Designing a nanobody against aminodeoxychorismate/anthranilate synthase component 2

The target was bacterial aminodeoxychorismate/anthranilate synthase component 2: MKVLLVDAFDSFVYVIEHYYSALGVETQVVRVNEDPLTRYREWQPDLLVLGPGPGTPQEHGYFNLLKNIDSSQPVFGVCLGHQAIGEYFGWQLTHAPTVQHGKFSNISHDGKGVFSGLPNPMRVVRYHSLVLQCSDRSNEIYMSAYDTTENNVMALRHRDRPIEGVQFHPESIGTEDGLKIIQNSLKLVSMFKNPKLLSSY

The starting nanobody, numbered sequentially, was: QVQLVESGGGLVQVGGSLRLSCVVSGSTFSGFPIGWYRQAPGKRREMVADIFENGNTNYAGSVKGRFTISRDNAKKTSYLQMNNVKPEDTGVYYCRLPIFEGYWGQGTQVTVSS

The predicted pose of the binder on its target:
């Protein structure tokens, strides 16, 4: 199994990489300025992970990457990567009501995908000033978790494609069962192990 | 404009049952969780239960096994079935959609009497 992590200039991406490597996954990290689309095409990863980073998804070219990967490609987004997926599929990125600097939140989740077998509610760590707002413009993605105090979107899932994202940091030591989130993200790959499905998308 | 209207509150005896309803208008109800919250006099508002589009539910420990949340997406309605009610269940009950900064209804009063 091969995982390509896209680094949007945030050292937390290497904590994520370490956890995938500890699971026995072959992992490469590519920075957003090192042509991640070419690396994707040449290396053909089983899972593409859109990593955290400062600023906005558009500043780092995440939309161009999402536009140009195969529609069957498994994708997992963390923090900025989650925001990129949501915005790409028609949700709006806005300022969070409260700036989050290592703050704990309790989230409610739907018990599926990356949340399979996890406690509910669960405690997570957040490092962001931006948050997604749901939009009536898209039926392709849905909310899979939210913060029960401020009701901010905390996770999303695509209805038909193997794509999930989390607003929080599963790699942080303060996130309850964060390694299980990372382990569960590998299940996105098992949905699309048929090479003929990749050619048909 | 989004509106949430709670109904079904009232006086109920300890150990009794009551069914609350929340009707949502002006919003995409499908694709989003809906939650029930309550506020006792002098207390902070607390989550009671929520339900996701896929039917997955979560309950506060204080109501688990006694309350049941459900939803009817065609009617844009959520229900909270309250069984074996206790005095501590007294309060104003609100439903909420977690879109934007959340839409709240005006609430429905539940009063549990002995």
């Amino acid at each position: 199994m091969k995982v390509l992590l896209v680094d949007a200039f945030d050292s937390f991406v290497y904590v994520i990489e370490h956890y995938y490597s500890a699971l026995g996954v072959e992992t490469q990290v590519v920075r957003v300025n090192e042509d991640p689309l070419t690396r994707y095409r040449e290396w053909q990863p089983d899972l593409l992970v859109l990593g955290p980073g400062p600023g906005t998804p558009q500043e780092h070219g995440y939309f161009n990457l999402l536009k140009n990967i195969d529609s069957s490609q498994p994708v997992f987004g963390v923090c900025l990567g989650h925001q990129a997926i949501g915005e790409y599929f028609g949700w709006q990125l806005t300022h969070a009501p409260t700036v989050q600097h290592g703050k704990f939140s309790n989230i409610s989740h739907d018990g599926k995908g990356v949340f399979s077998g996890l406690p509910n509610p669960m405690r997570v760590v957040r490092y962001h000033s931006l948050v997604l707002q749901c939009s009536d413009r898209s039926n392709e993605i849905y909310m899979s978790a939210y913060d029960t105090t401020e009701n901010n979107v905390m996770a999303l899932r695509h209805r038909d494609r193997p794509i999930e994202g989390v607003q929080f940091h599963p790699e942080s030591i303060g996130t309850e069962d964060g390694l299980k989130i990372i382990q569960n993200s590998l299940k996105l790959v098992s949905m699309f192990k048929n090479p003929k499905l990749l050619s048909s998308y | 404009q989004v509106q949430l209207v709670e109904s079904g509150g009232g006086l109920v005896q300890v150990g009794g049952s009551l069914r609350l309803s929340c009707v949502v208008s002006g919003s995409t109800f499908s694709g989003f969780p809906i939650g029930w919250y309550r506020q006792a006099p002098g207390k902070r508002r607390e989550m009671v239960a929520d339900i996701f589009e896929n039917g997955n539910t979560n309950y506060a420990g204080s109501v688990k096994g006694r309350f049941t949340i459900s939803r009817d997406n065609a009617k844009k309605t959520s229900y909270l079935q309250m069984n074996n009610v206790k005095p501590e269940d007294t309060g104003v009950y609100y439903c909420r959609l977690p879109i934007f900064e959340g839409y709240w209804g005006q609430g429905t009063q539940v009063t549990v009497s002995s």

Every structure and outcome here was predicted, and none came from a binding experiment.

The first variant changed the nanobody's asparagine 56 to leucine and arginine 96 to lysine. Asn56, in CDR2, had hydrogen-bonded to the target backbone at His109 and Asp110, while Arg96, in CDR3, touched target Asn151. It scored below the starting design, which remained the reference, the best design so far. Lys96 kept its contact, and Leu56 lay against target Asp110 and Lys112, probably adding bulk without making up for the lost hydrogen bonds.

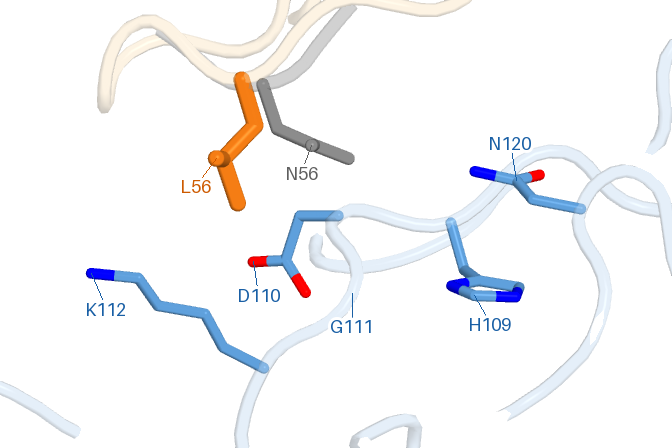
Asparagine 56 to leucine, with the old side chain gray, the new one orange, and target residues including His109, Asp110 and Lys112 blue. Throughout, dashed lines are the polar contacts of just the one model drawn; the text counts only contacts that most of the models share.

Next came glutamate 53 to threonine, at a CDR2 position that formed a salt bridge with target Arg159. The mutation was predicted to be strongly deleterious. The nanobody could not be placed reliably, suggesting that the starting interface depended on that charge pair.

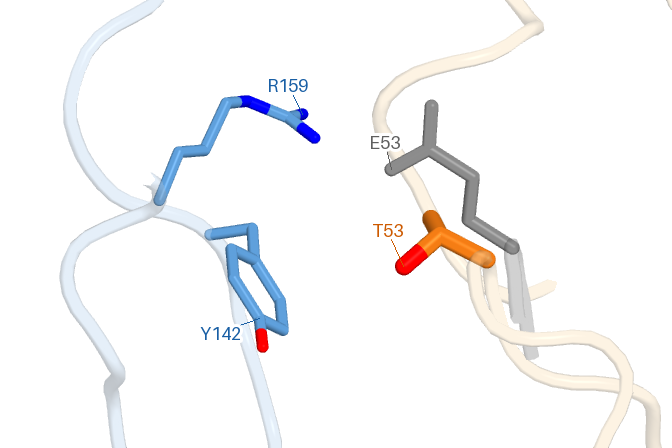
Glutamate 53 to threonine, overlaid on the reference pose, near target Tyr142 and Arg159.

The third variant combined glutamate 53 to threonine with phenylalanine 32 to tyrosine in CDR1, asparagine 56 to alanine, and proline 98 to isoleucine in CDR3. Phe32 had touched target Cys134, and Pro98 target Tyr146 and Asn151. This combination scored above the reference and replaced it. Tyr32 added a hydrogen bond to target Asp136, Ile98 kept proline's partners, Ala56 rested on target Asp110, and Thr53 only grazed target Tyr142. The new hydroxyl and larger hydrophobic side chain may have offset the lost polar contacts, though no single mutation could be credited.

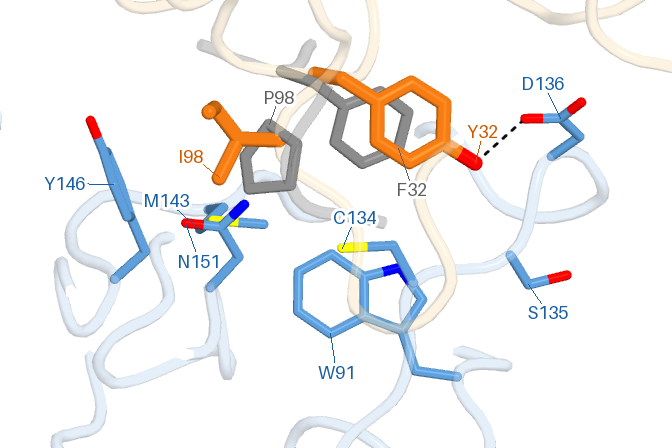
Proline 98 to isoleucine and phenylalanine 32 to tyrosine, with target Cys134, Asp136, Tyr146 and Asn151.

Tyrosine 32 to aspartate then removed the ring lying against target Cys134 and Asp136. The modelled interaction got weaker. Asp32 merely brushed target Met143, and was probably too short to replace the ring and poorly suited to an acidic neighbour.

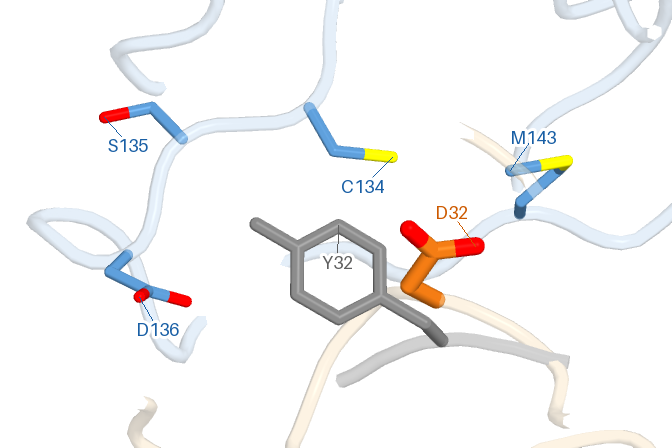
Tyrosine 32 to aspartate, with target Cys134, Asp136 and Met143.

Another variant changed threonine 28 to valine, aspartate 50 to histidine, asparagine 58 to glutamine and isoleucine 98 to valine. In CDR2, Asp50 had hydrogen-bonded to target Ser108 and Tyr146, and Asn58 to target Ser108, Asn120 and the His109 backbone. Thr28 had touched target Asp136, and Ile98 target Tyr146 and Asn151. The result was far inferior by the score. Both valines kept their neighbours, but His50 lost the bond to target Ser108 and Gln58 the bond to target His109, hinting that this polar network needed precise side-chain lengths.

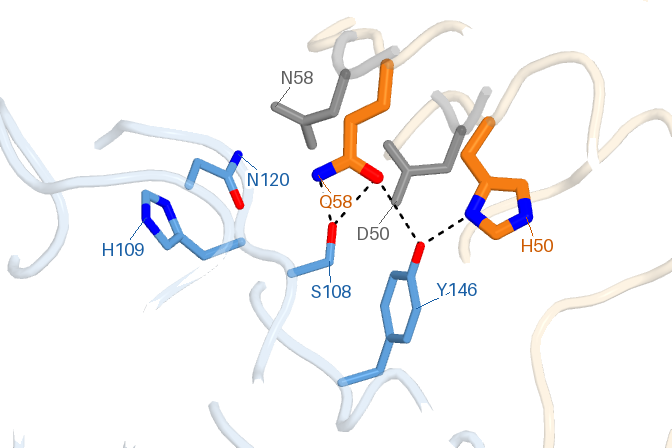
Asparagine 58 to glutamine and aspartate 50 to histidine, with target Ser108, His109, Asn120 and Tyr146.

Aspartate 50 to asparagine came with phenylalanine 52 to glutamate, arginine 96 to lysine and glutamate 101 to serine. Beside Asp50's hydrogen bonds, Phe52 had covered target Ser108 to Asp110 and Ser144 to Tyr146, while Arg96 and Glu101 made little or no contact. This variant scored far below the reference. No dependable complex emerged, plausibly because a negative charge had replaced an aromatic ring beside target Asp110.

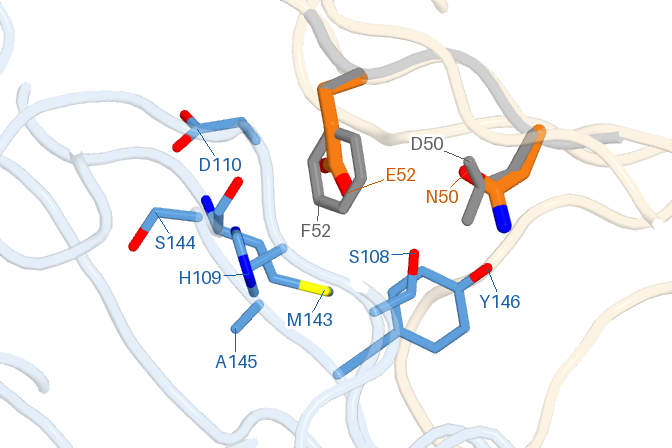
Phenylalanine 52 to glutamate and aspartate 50 to asparagine, overlaid on the reference pose, near target Ser108, Asp110 and Tyr146.

Proline 33 to methionine and phenylalanine 52 to leucine altered a CDR1 contact with target Met143 along with that same ring. The pair was predicted to be highly deleterious. The binding arrangement was uncertain, so lost loop rigidity and lost aromatic surface were only possible explanations.

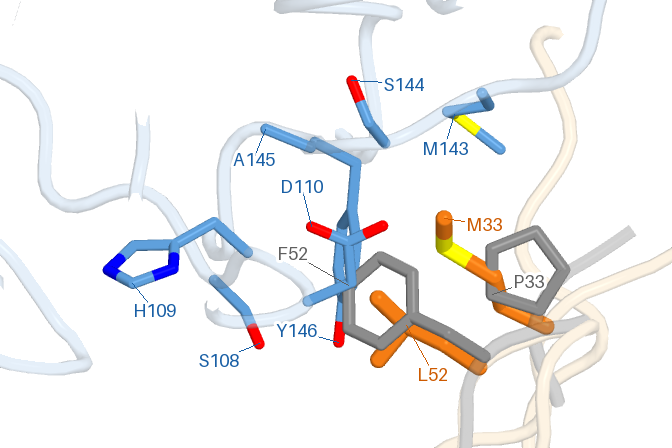
Phenylalanine 52 to leucine and proline 33 to methionine, with target His109, Met143 and Tyr146.

Glycine 31 to aspartate added a side chain at a CDR1 position with no consistent target contact. It was predicted to be roughly neutral and was not kept. Asp31 touched target Asp136 while the nanobody's Tyr32 lost its hydrogen bond there, perhaps an even trade.

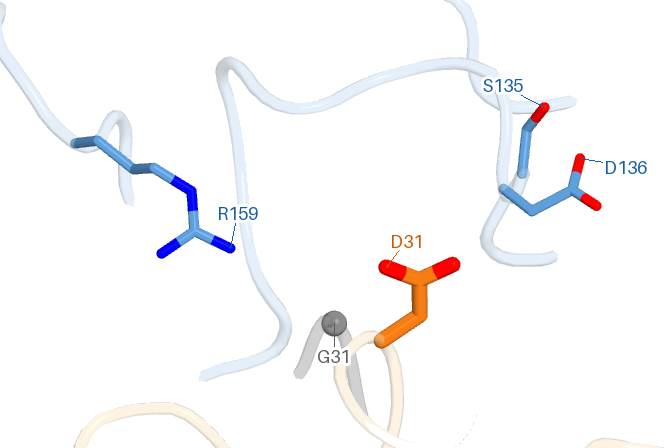
Glycine 31 to aspartate, with target Ser135, Asp136 and Arg159.

Alanine 56 to tryptophan replaced the methyl group resting on target Asp110. The modelled interaction became much weaker. Trp56 actually reached further, to target Gly111 and Lys112, so the contacts alone did not explain the result, though this loop may accommodate bulk poorly.

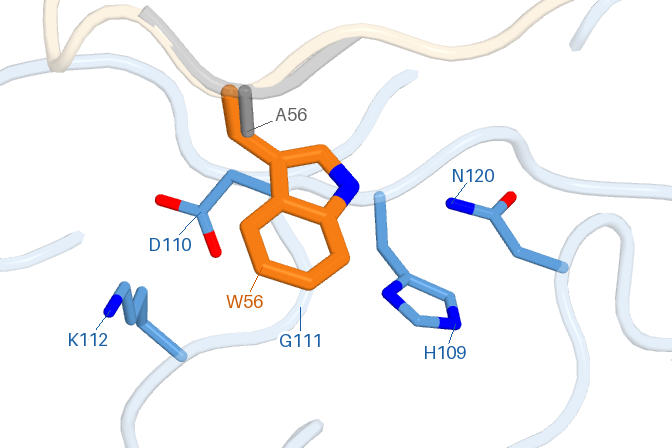
Alanine 56 to tryptophan, with target Asp110, Gly111 and Lys112.

In CDR3, phenylalanine 100 to arginine exchanged a ring that lay against target Pro97, Gln133 and Asn152. The variant was superior by the score and became the reference. Arg100 still touched target Pro97 and added hydrogen bonds to target Thr94 and the His95 backbone. Its long chain and hydrogen-donating tip apparently suited this polar patch.

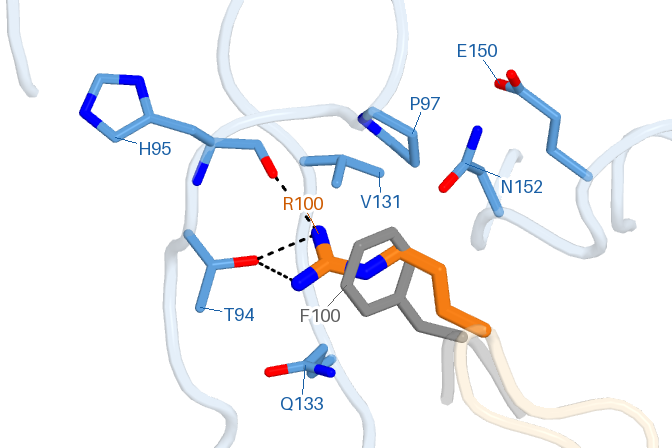
Phenylalanine 100 to arginine, with target Thr94, His95 and Pro97.

Serine 27 to alanine was paired with isoleucine 98 to leucine. Ser27 had only skimmed target Asp136, whereas Ile98 sat against target Tyr146 and Asn151. The pair scored far below the reference. Ala27 made no lasting contact and Leu98 lost target Asn151, suggesting that side-chain shape at 98 mattered, although the two effects were not separated.

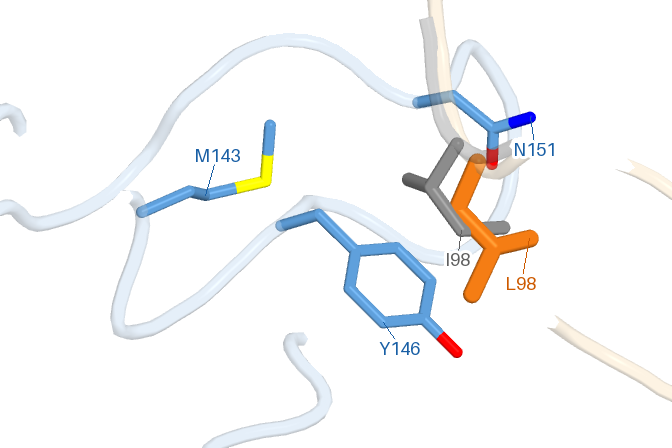
Isoleucine 98 to leucine, with target Met143, Tyr146 and Asn151.

The next variant carried threonine 28 to lysine, phenylalanine 52 to leucine, asparagine 54 to glutamate and isoleucine 99 to valine. Thr28 and Asn54 had hydrogen-bonded to target Asp136 and Asp110 respectively, Phe52 filled its broad patch, and Ile99 grazed target Asn151. Together the mutations were predicted to be deleterious. Glu54 gained a salt bridge to target Arg159, and Val99 a backbone hydrogen bond to target Asn151. These seemingly could not repay the lost bonds and Leu52's retreat from target Ser108, Ala145 and Tyr146.

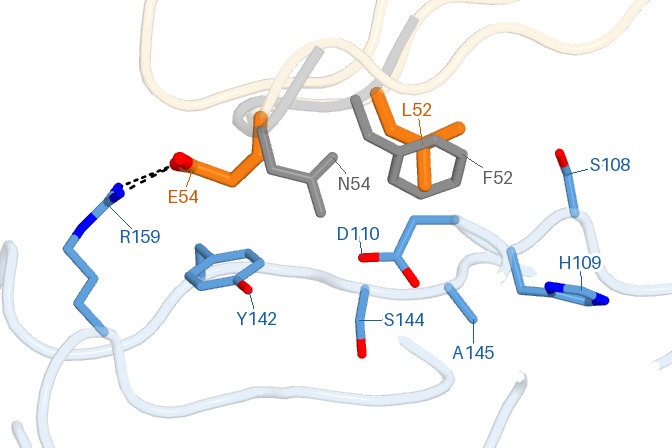
Phenylalanine 52 to leucine and asparagine 54 to glutamate, with target Asp110, Tyr142 and Arg159.

Aspartate 50 to tyrosine and phenylalanine 52 to glutamine changed neighbouring side chains that both met target Tyr146. By the score, this variant was greatly inferior. It had no trustworthy placement, perhaps because a large ring crowded position 50 while position 52 lost its hydrophobic face.

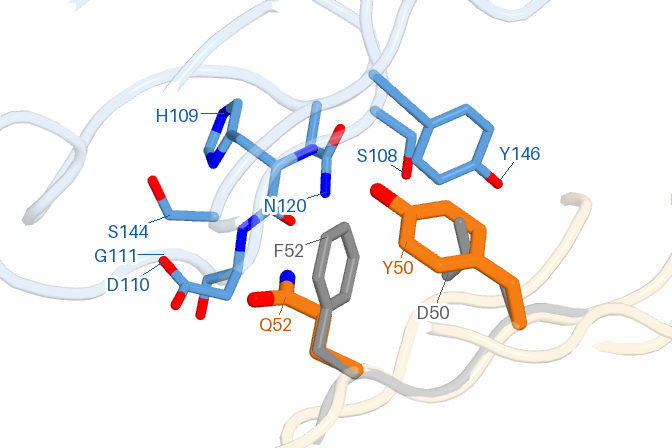
Phenylalanine 52 to glutamine and aspartate 50 to tyrosine, overlaid on the reference pose, near target Ser108, His109 and Tyr146.

Back in CDR1, threonine 28 to serine accompanied glycine 31 to leucine. Thr28 had bonded to target Asp136, while Gly31 had no regular partner. The modelled interaction got stronger, making this the new reference. Ser28 let go of the target, Leu31 settled against target Ser135 and Asp136, and Tyr32 traded its hydrogen bond for contact with target Met143. The added packing likely outweighed the lost hydrogen bonds.

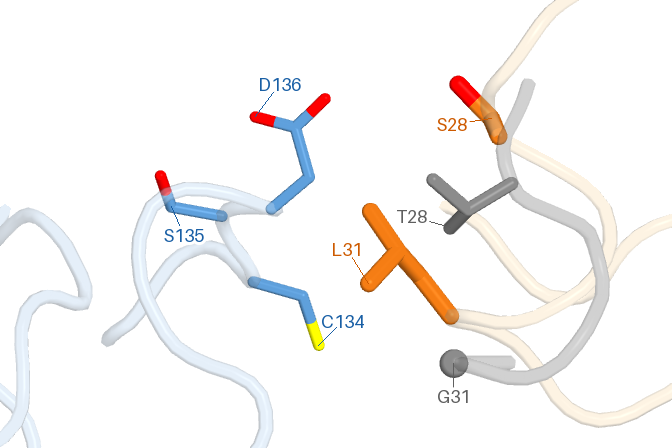
Glycine 31 to leucine and threonine 28 to serine, with target Cys134, Ser135 and Asp136.

Alanine 56 to arginine and arginine 96 to histidine altered a contact with target Asp110 and a marginal one with target Asn151. The variant scored below the reference. His96 hydrogen-bonded to target Asn151, but Arg56 brought a positive charge close to target Lys112. Repulsion may have contributed, as may size, since leucine and tryptophan had also reached that lysine in lower-scoring variants.

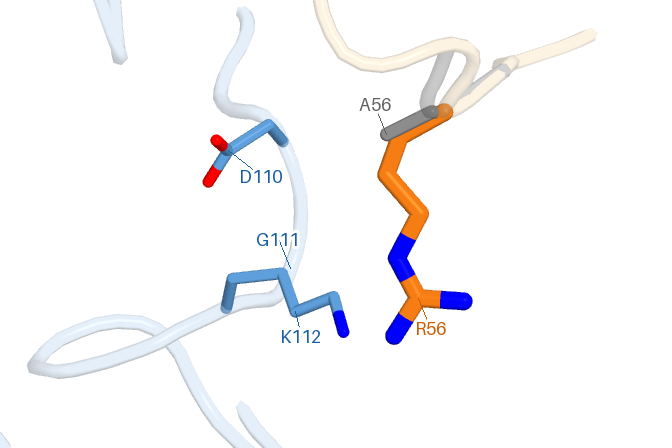
Alanine 56 to arginine, with target Asp110, Gly111 and Lys112.

Tyrosine 32 to leucine was combined with phenylalanine 52 to tyrosine, arginine 96 to threonine and isoleucine 98 to serine. Between them, the old residues had touched a surface including target His109, Cys134, Met143, Tyr146 and Asn151. The set was predicted to be severely deleterious. No convincing complex formed, possibly because so much packing changed at once.

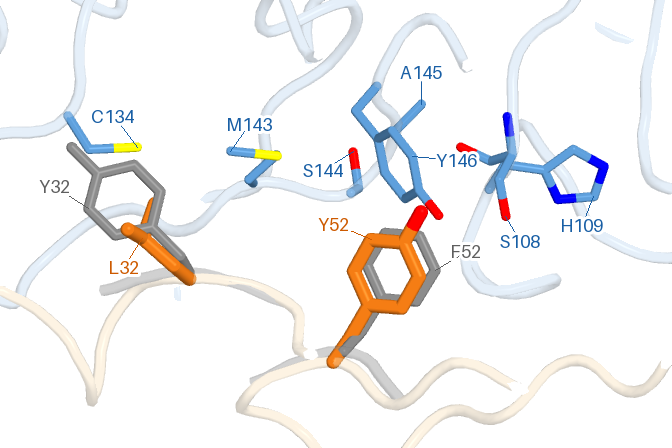
Phenylalanine 52 to tyrosine and tyrosine 32 to leucine, overlaid on the reference pose, near target His109, Cys134 and Tyr146.

Phenylalanine 52 to isoleucine, on its own, replaced the ring spanning target His109, Asp110 and Ser144 to Tyr146. The modelled interaction weakened sharply. Ile52 kept most of those partners but lost target Ala145, and the nanobody's Arg100 lost its bond to target Thr94. Hydrophobicity alone seemed insufficient, and the flat ring may have helped seat the whole nanobody.

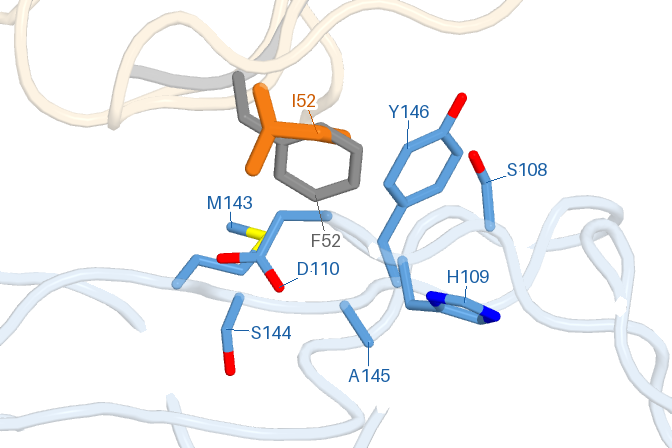
Phenylalanine 52 to isoleucine, with target His109, Asp110, Ala145 and Tyr146.

A further variant made the mutations leucine 31 to alanine, aspartate 50 to serine, phenylalanine 52 to tryptophan and asparagine 58 to leucine. The old residues had packed against target Ser135, Asp136 and Tyr146 and supplied the hydrogen bonds around target Ser108. It scored far below the reference. Its position on the target was unresolved, with disruption of the CDR2 polar network one plausible cause.

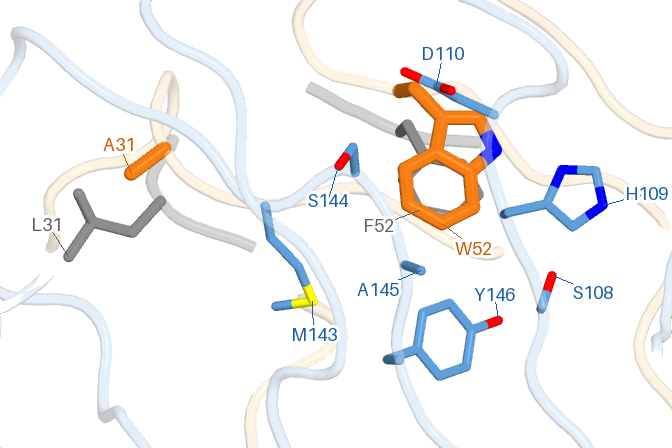
Phenylalanine 52 to tryptophan and leucine 31 to alanine, with target Ser108, Asp110, Met143 and Tyr146.

The best design overall carried Ser28, Leu31, Tyr32, Thr53, Ala56, Ile98 and Arg100. It scored far above the start, with a confidently predicted interface, and its sequence was: QVQLVESGGGLVQVGGSLRLSCVVSGSSFSLYPIGWYRQAPGKRREMVADIFTNGATNYAGSVKGRFTISRDNAKKTSYLQMNNVKPEDTGVYYCRLIIREGYWGQGTQVTVSS

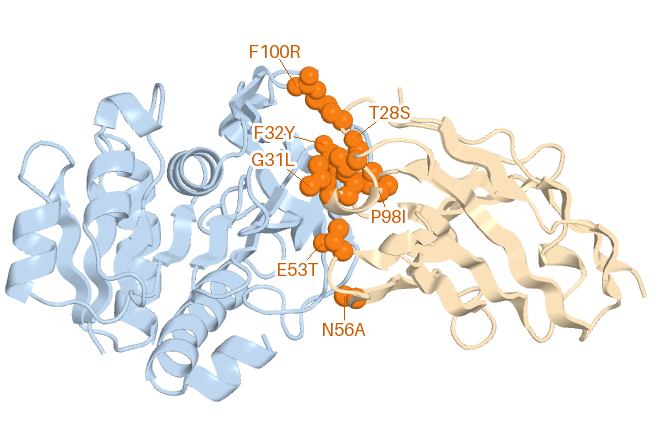
The final complex, with the target pale blue, the nanobody pale orange and the side chains that differ from the start as orange spheres.

Against this target, the predictions favored a CDR2 core of Phe52 lying across target His109, Asp110 and Ser144 to Tyr146, with short polar Asp50 and Asn58 bonding around target Ser108. Every variant that changed these positions scored lower, though only Phe52 was tested alone. In CDR3, they favored branched, hydrophobic Ile98 against target Tyr146 and Asn151, and a long hydrogen-bond donor, Arg100, reaching target Thr94 and His95. In CDR1, they favored leucine at 31 and an aromatic ring at 32 along target Cys134 to Asp136. They argued against aspartate at 32, bulky or positive side chains at 56 near target Lys112, and giving up the Glu53 salt bridge without compensating changes elsewhere.